Biochemist: The surface our minibinder covers is a loop and a nearby helical stretch of a PB1 domain-containing protein from Vitis vinifera.

Target: MEEDMFCYIHEGGQLVKCVGGSVQYQGGRSESMVVSRHMSHSDFVSKLCDALHFDQNSIKLEFTVKFEPSCLLPLHDDATLLKMFRFNEMFCHVYVSSSSEVVEGCIAPTRY

Starting binder: NPAALIIIIAKELMKASEETMEDLLEIIIEILEIKLKNENKKKYKKIYKNLIKIIKEMLREFRIYMAAKSGESHNQ

Here is the predicted structure of the unmutated complex.
Amino acid sequence: MEEDMFCYIHEGGQLVKCVGGSVQYQGGRSESMVVSRHMSHSDFVSKLCDALHFDQNSIKLEFTVKFEPSCLLPLHDDATLLKMFRFNEMFCHVYVSSSSEVVEGCIAPTRY
Amino acid sequence: NPAALIIIIAKELMKASEETMEDLLEIIIEILEIKLKNENKKKYKKIYKNLIKIIKEMLREFRIYMAAKSGESHNQ
């Protein structure tokens, strides 16, 4: 349907700028997911986590736009999801990383 | 070097509709801020700072234009 978009979900790797200016995702894996342009961010995250077996409290999502694929933009609410759909044609690229949170545990735990 | 990015931005601004212009200007600002953060050459940093200033002014003017247009449409 013309309301559907294809998202490539990239995780476990790095976005690398290649010779000639092209951009490539290296060292990880990529999966495809069909989504609706009218989807909420909450529903998008739930679908992504269910399909790829992520805990939505442990990940950070970022996206790129077609005209500048080297810049990772935060994907954290309905407004940014709409921007991803507006500035990509049929294919979106979403990048998954671990949430960087302050660790409240010990700095150097003693083994004994 | 910012020259290629300036050309890309100009092209995108010329293609944009009123419906997408605010979102486009916001995305361009975020992209320029990333480029500025990652730039090591002082002269290129200055260019990115100037571009960010220009795009932010365009966003401010566009928001004023859209607010005025919305009020005009409802006065009938």
């Amino acid at each position: 349907m013309e309301e559907d978009m294809f998202c490539y979900i990239h995780e476990g790797g790095q976005l690398v700028k290649c010779v000639g200016g092209s951009v490539q995702y290296q060292g990880g894996r990529s999966e495809s997911m069909v989504v609706s342009r009218h989807m909420s961010h909450s529903d998008f995250v739930s679908k992504l986590c269910d399909a790829l077996h992520f805990d939505q409290n442990s990940i950070k999502l970022e996206f790129t736009v077609k005209f500048e694929p080297s810049c990772l933009l935060p994907l954290h609410d309905d407004a940014t999801l709409l921007k991803m759909f507006r500035f990509n044609e049929m294919f979106c690229h979403v990048y998954v990383s671990s949430s960087s949170e302050v660790v409240e545990g010990c700095i150097a735990p003693t083994r004994y | 070097n910012p020259a290629a990015l300036i050309i890309i931005i100009a092209k995108e601004l010329m293609k944009a509709s009123e419906e997408t212009m605010e979102d486009l200007l916001e995305i361009i600002i975020e992209i320029l801020e990333i480029k500025l953060k990652n730039e090591n050459k002082k002269k290129y940093k200055k260019i990115y700072k100037n571009l960010i200033k220009i795009i932010k002014e365009m966003l401010r003017e566009f928001r004023i234009y859209m607010a005025a247009k919305s009020g005009e449409s409802h006065n009938q």

What lies on that surface?

Structural biologist: The target's loop presents Val65, Phe67, Glu68, Cys71 and Leu73, and its helical stretch adds Lys83, Arg86 and Phe87. The binder's second helix runs across both, while its first reaches the target's Phe67. All structures and binding outcomes here are computed, not measured.

Biochemist: How does the binder fare with Glu19Leu + Glu30Asp?

Structural biologist: It underperforms the starting design in silico. Leucine cannot keep loop residue Glu19's salt bridge to target Arg86, and the shorter aspartate on helix 2 hardly reaches target Leu73. Either loss could matter.

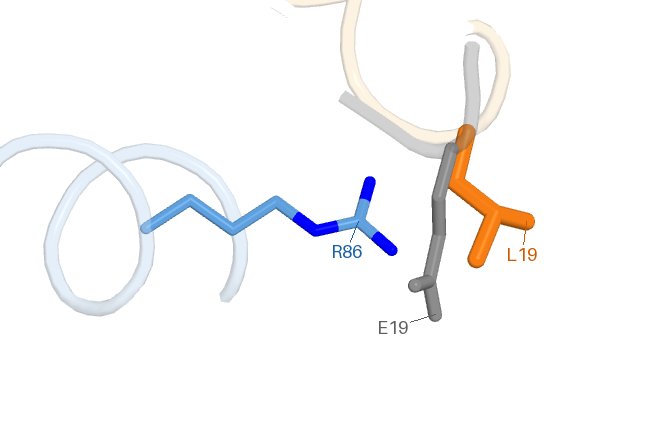
Glu19Leu near target Arg86, with the old side chain gray, the new one orange and target residues blue. The close-ups each come from a single predicted structure, whose polar contacts are dashed; only those that persist from model to model count as bonds in the text.

Biochemist: What about Glu19Tyr + Thr20Ile?

Structural biologist: The calculation disfavors it. The salt bridge to target Arg86 goes again, and isoleucine only grazes that arginine, where threonine rested against it. Binder Ile27 also loses target Val65.

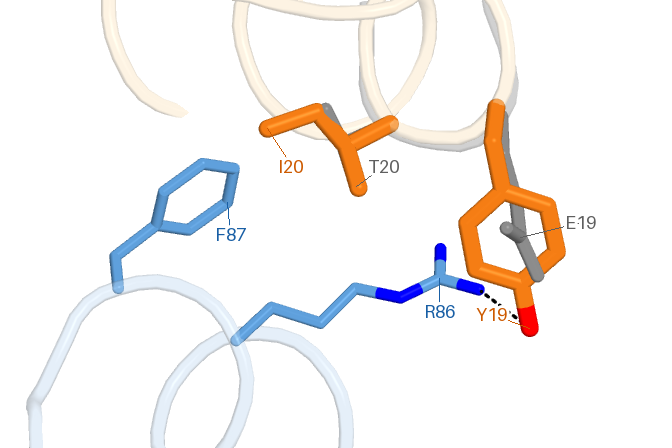
Glu19Tyr + Thr20Ile with target Arg86 and Phe87.

Biochemist: And Leu24Gln + Ile27Leu?

Structural biologist: That is a far poorer predicted binder, with no reliable placement on the target. Both original helix 2 residues touch target Phe67 and Phe87, so a polar amide or a differently branched side chain may disrupt this hydrophobic center.

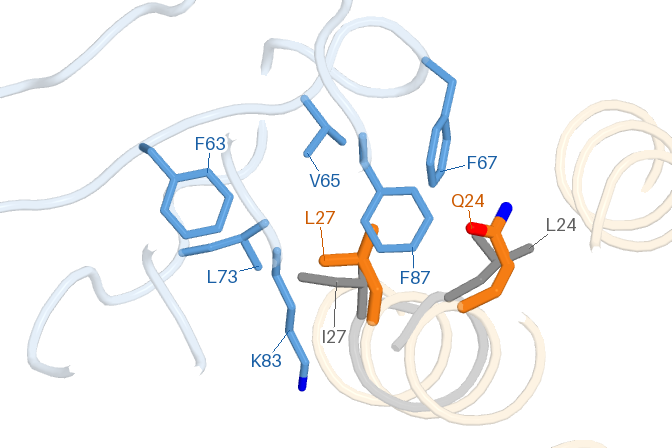
Leu24Gln + Ile27Leu amid target Val65, Phe67, Leu73 and Phe87.

Biochemist: Suppose the edits are Asp23Phe + Leu24Gln?

Structural biologist: They are predicted to diminish binding greatly, leaving the pose uncertain. Phenylalanine removes the charge that pairs Asp23 with target Arg86. Gln24 is a recurring suspect, but never appears alone.

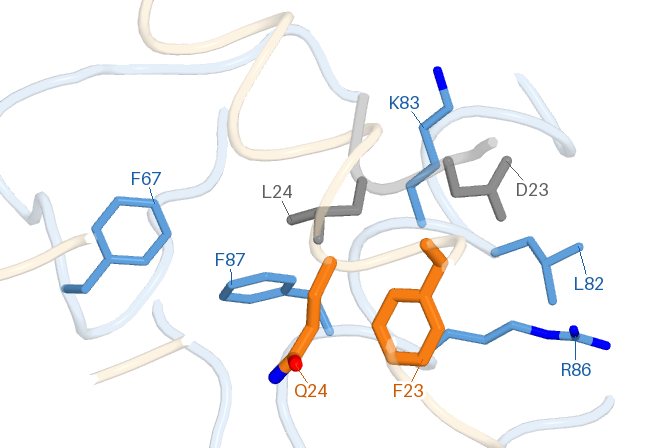
Asp23Phe + Leu24Gln beside target Phe67, Arg86 and Phe87.

Biochemist: What does Ile8Thr + Glu30Ile do?

Structural biologist: It underperforms in silico. Position 8, on helix 1, still meets target Phe67, and position 30 still meets target Leu73. Binder Ile27 loses target Val65, while binder Asp23 gains a salt bridge to target Lys83. These contacts offer no clear explanation.

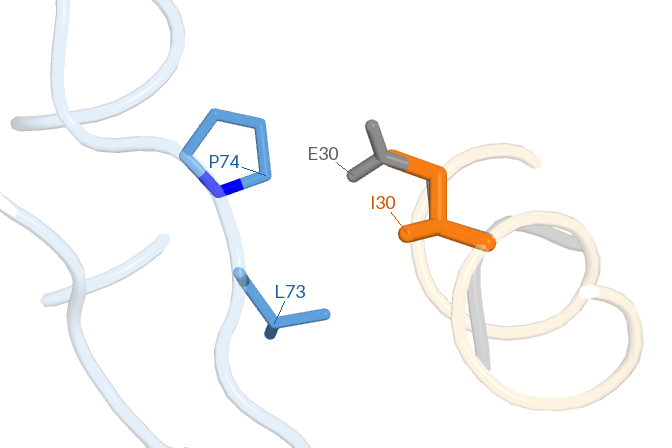
Glu30Ile beside target Leu73 and Pro74.

Biochemist: How about Leu5Phe + Ile8Arg?

Structural biologist: The pair is predicted to boost binding and becomes the best design so far. Leu5 only brushed target Glu68, whereas phenylalanine lies against both it and Phe67. Arginine trades Ile8's nonpolar contact for a hydrogen bond to the target's Phe67 backbone and a salt bridge to Glu68.

Binder Ile9 and Ile28 now reach target Phe67, and binder Ile31 reaches target Leu73, though binder Lys35 loses its hydrogen bond to target Ser70. Helix 1 seems better anchored, but neither edit can take sole credit.

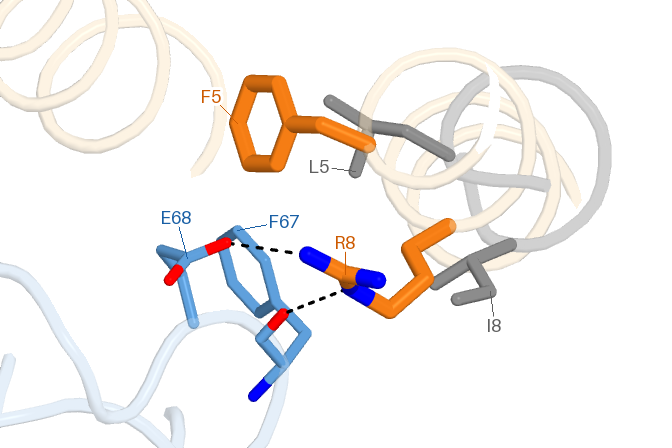
Leu5Phe + Ile8Arg with target Phe67 and Glu68.

Biochemist: From there, what follows from Arg8Phe + Leu24Met?

Structural biologist: The calculation strongly disfavors it, and yields no dependable pose. Phenylalanine cannot supply arginine's hydrogen bond or salt bridge, and flexible methionine may fit target Phe67 and Phe87 less well than leucine.

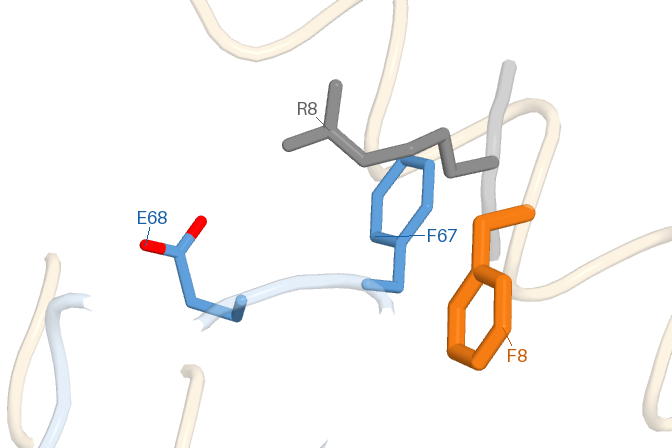
Arg8Phe near target Phe67 and Glu68.

Biochemist: And Glu19Ile + Asp23His?

Structural biologist: It is a much poorer predicted binder, whose position is unresolved. Glu19 has little contact with target Arg86 in the best design so far, so losing Asp23's salt bridge to that arginine is the likelier cause.

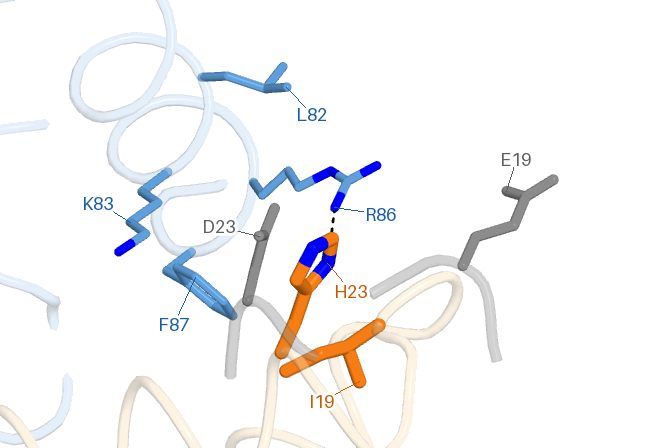
Glu19Ile + Asp23His near target Lys83, Arg86 and Phe87.

Biochemist: What happens with Glu12Tyr + Asp23Asn?

Structural biologist: Predicted binding diminishes. Tyrosine on helix 1 keeps Glu12's contact with target Phe67. Asparagine still lies against target Lys83 and Phe87, but offers Arg86 a hydrogen bond in place of a salt bridge. That suggests the charge matters, although tyrosine may contribute.

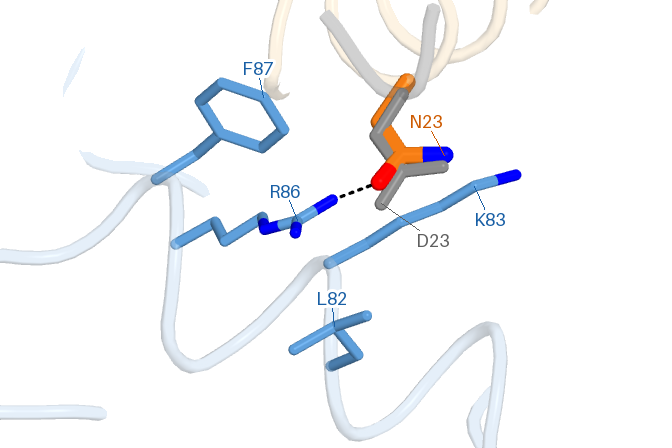
Asp23Asn with target Lys83, Arg86 and Phe87.

Biochemist: What of Phe5Ser + Ile9Asn?

Structural biologist: It underperforms badly in silico, without a trustworthy pose. Both original side chains cover target Phe67, and smaller polar replacements probably leave that ring poorly buried.

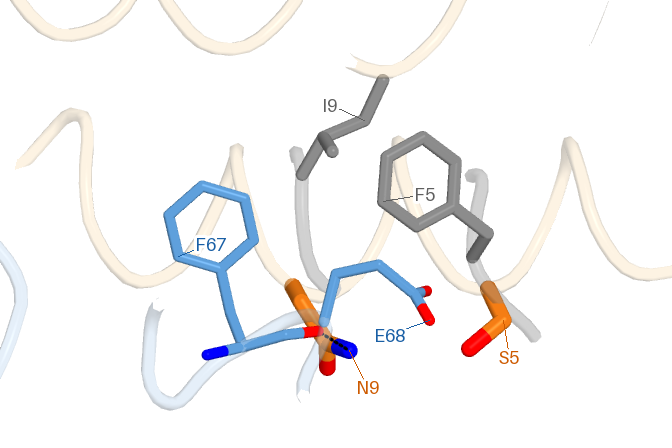
Phe5Ser + Ile9Asn beside target Phe67 and Glu68.

Biochemist: And Phe5Trp + Lys35Leu?

Structural biologist: This is strongly disfavored by the calculation. Tryptophan keeps phenylalanine's contacts and adds a hydrogen bond to target Glu68, but leucine on helix 2 gives up Lys35's salt bridge to that glutamate, retaining only target Cys71. Binder Ile9 and Ile27 also lose target Phe67, perhaps displaced by the larger ring.

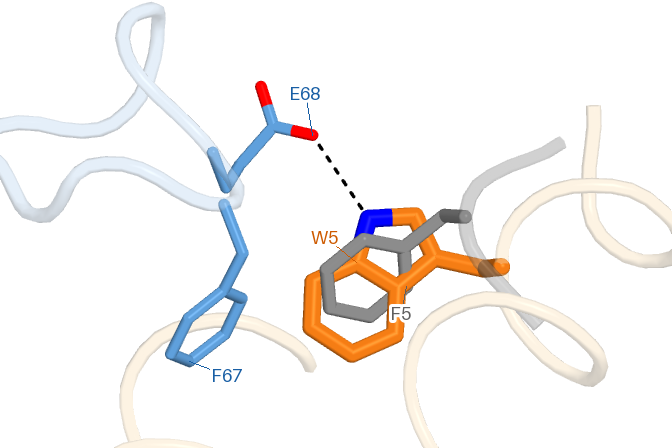
Phe5Trp with target Phe67 and Glu68.

Biochemist: Where does Ile27Val + Lys37Asn land?

Structural biologist: It outperforms the best design so far in silico and takes its place. Valine keeps target Val65, Lys83 and Phe87 while releasing Phe67 and Leu73. Position 37 makes no lasting target contact either way. A smaller side chain might seat helix 2 more comfortably, but the contacts don't establish that, and the edits aren't separated.

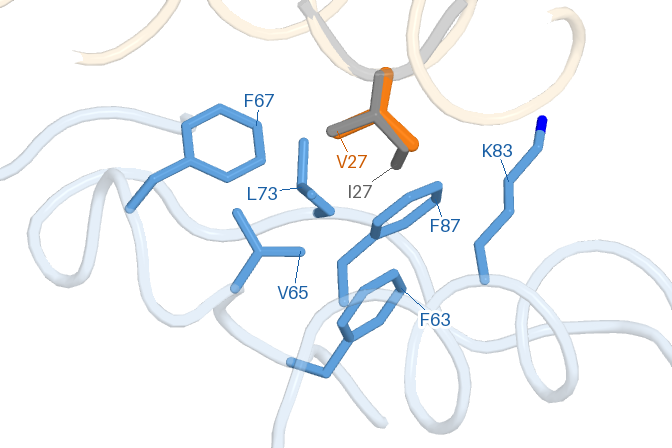
Ile27Val among target Val65, Phe67, Leu73, Lys83 and Phe87.

Biochemist: What about Asn38Glu + Ala68Lys on that binder?

Structural biologist: Predicted binding is about unchanged, so neither is kept. These positions, on helices 2 and 3, have no persistent target contact before or after.

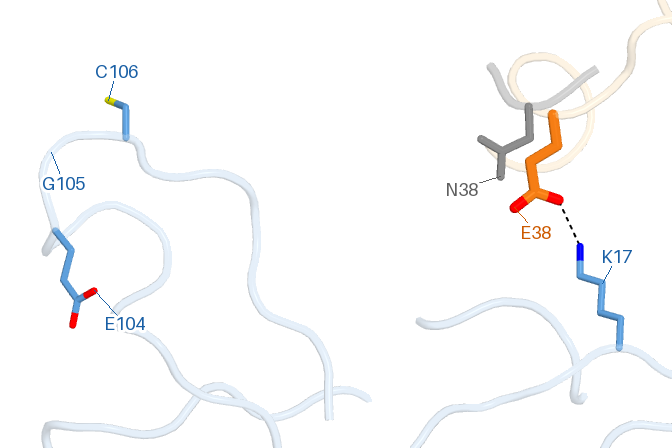
Asn38Glu with target Lys17 and Glu104.

Biochemist: And Leu13Ile + Thr20Glu?

Structural biologist: It performs much the same in silico and is not adopted. Position 13 stays off the interface, while glutamate only skims target Arg86 and Phe87, which threonine leaned on.

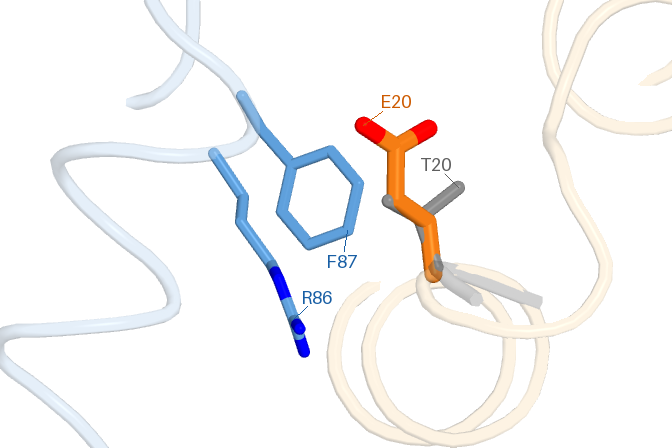
Thr20Glu near target Arg86 and Phe87.

Biochemist: What if the pair is Thr20Glu + Lys49Ser?

Structural biologist: The calculation again has no real preference, and the best design so far stands. Position 49, on helix 3, doesn't engage the target, and Glu20 loosens the same contacts. Threonine's packing there appears dispensable.

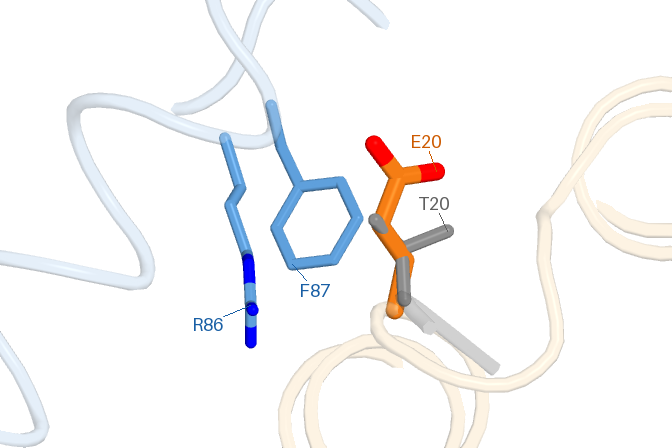
Thr20Glu alongside target Arg86 and Phe87.

Biochemist: How does Glu26Arg + Glu30Arg fare?

Structural biologist: It is predicted to diminish binding sharply. Arg30 maintains the contact with target Leu73, but Arg26 loses glutamate's salt bridge to target Lys83. Added positive charge on helix 2 plausibly repels that lysine.

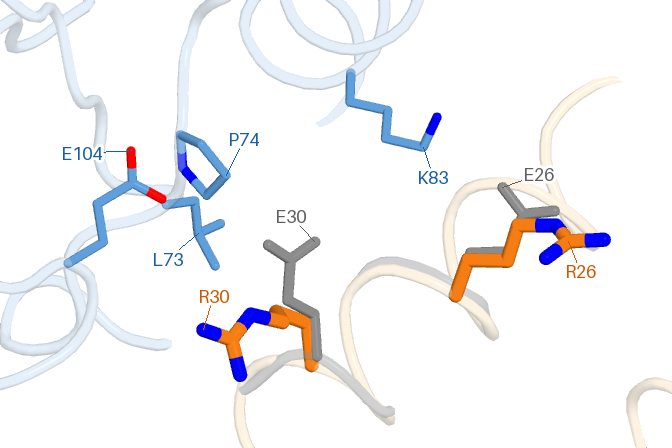
Glu26Arg + Glu30Arg with target Leu73 and Lys83.

Biochemist: And Asp23Leu + Glu26Lys?

Structural biologist: That makes a far poorer predicted binder. Leucine touches target Leu82, Lys83, Arg86 and Phe87, but both original salt bridges vanish, and lysine disengages. Binder Glu19 also loses target Arg86, and binder Val27 loses target Val65. The extra packing and a new bridge from binder Glu30 to target Lys83 apparently cannot compensate.

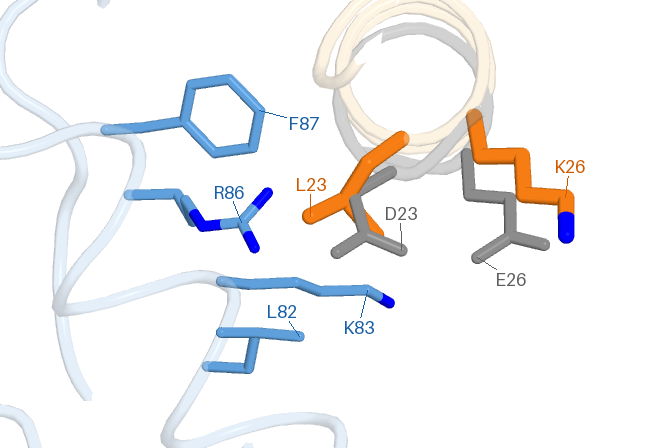
Asp23Leu + Glu26Lys near target Leu82, Lys83, Arg86 and Phe87.

Biochemist: What comes of Glu12Lys + Asn38Val?

Structural biologist: It is disfavored by the calculation. Lysine still touches target Phe67, and valine gains a contact with target Ser22, so the contacts leave the decline unexplained.

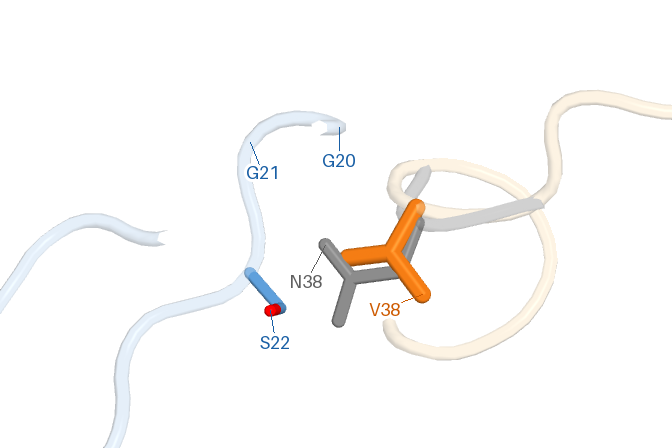
Asn38Val near target Gly20, Gly21 and Ser22, with the old binder laid onto the new pose.

Biochemist: And Lys35Arg + Asn38Asp?

Structural biologist: The pair underperforms in silico. Arginine preserves the salt bridge to target Glu68 but loses lysine's packing against it and Cys71, and binder Phe5 slips off target Phe67. Position 38 stays uninvolved, which hints that shape matters alongside charge at 35.

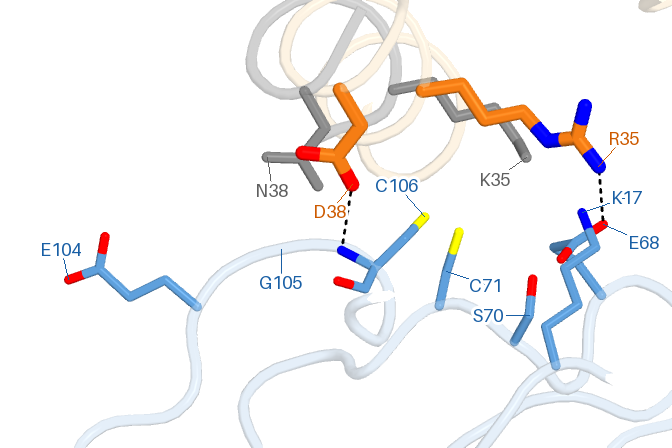
Lys35Arg + Asn38Asp with target Lys17, Glu68 and Cys71.

Biochemist: Which design is best overall?

Structural biologist: The one carrying Leu5Phe + Ile8Arg + Ile27Val + Lys37Asn. It is a far better predicted binder than the start, with a confidently modeled interface.

Final binder: NPAAFIIRIAKELMKASEETMEDLLEVIIEILEIKLNNENKKKYKKIYKNLIKIIKEMLREFRIYMAAKSGESHNQ

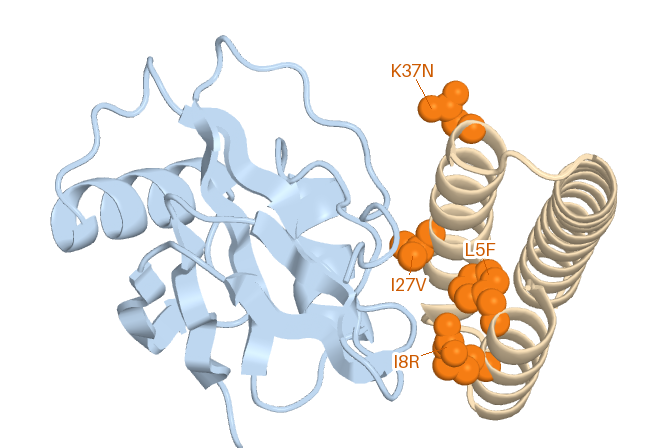
The final complex, with the target pale blue, the binder pale orange and side chains differing from the start as orange spheres.

Biochemist: So what does this target want?

Structural biologist: The predictions favor a hydrophobic center with matched charges on either side. Binder Phe5, Ile9, Leu24, Ile28 and Ile31 surround target Phe67, while compact Val27 meets target Val65 and Phe87. On one flank, binder Arg8 and Lys35 pair with target Glu68. On the other, binder Glu19 and Asp23 pair with target Arg86, and binder Glu26 with target Lys83.

Since the edits come in pairs, individual preferences remain inferences. Still, the calculations argue against polar replacements at binder positions 5, 9 and 24, removing the positive charges at 8 and 35, and neutralizing or reversing the acids at 23 and 26. They favor keeping that charge pairing over adding hydrophobic bulk.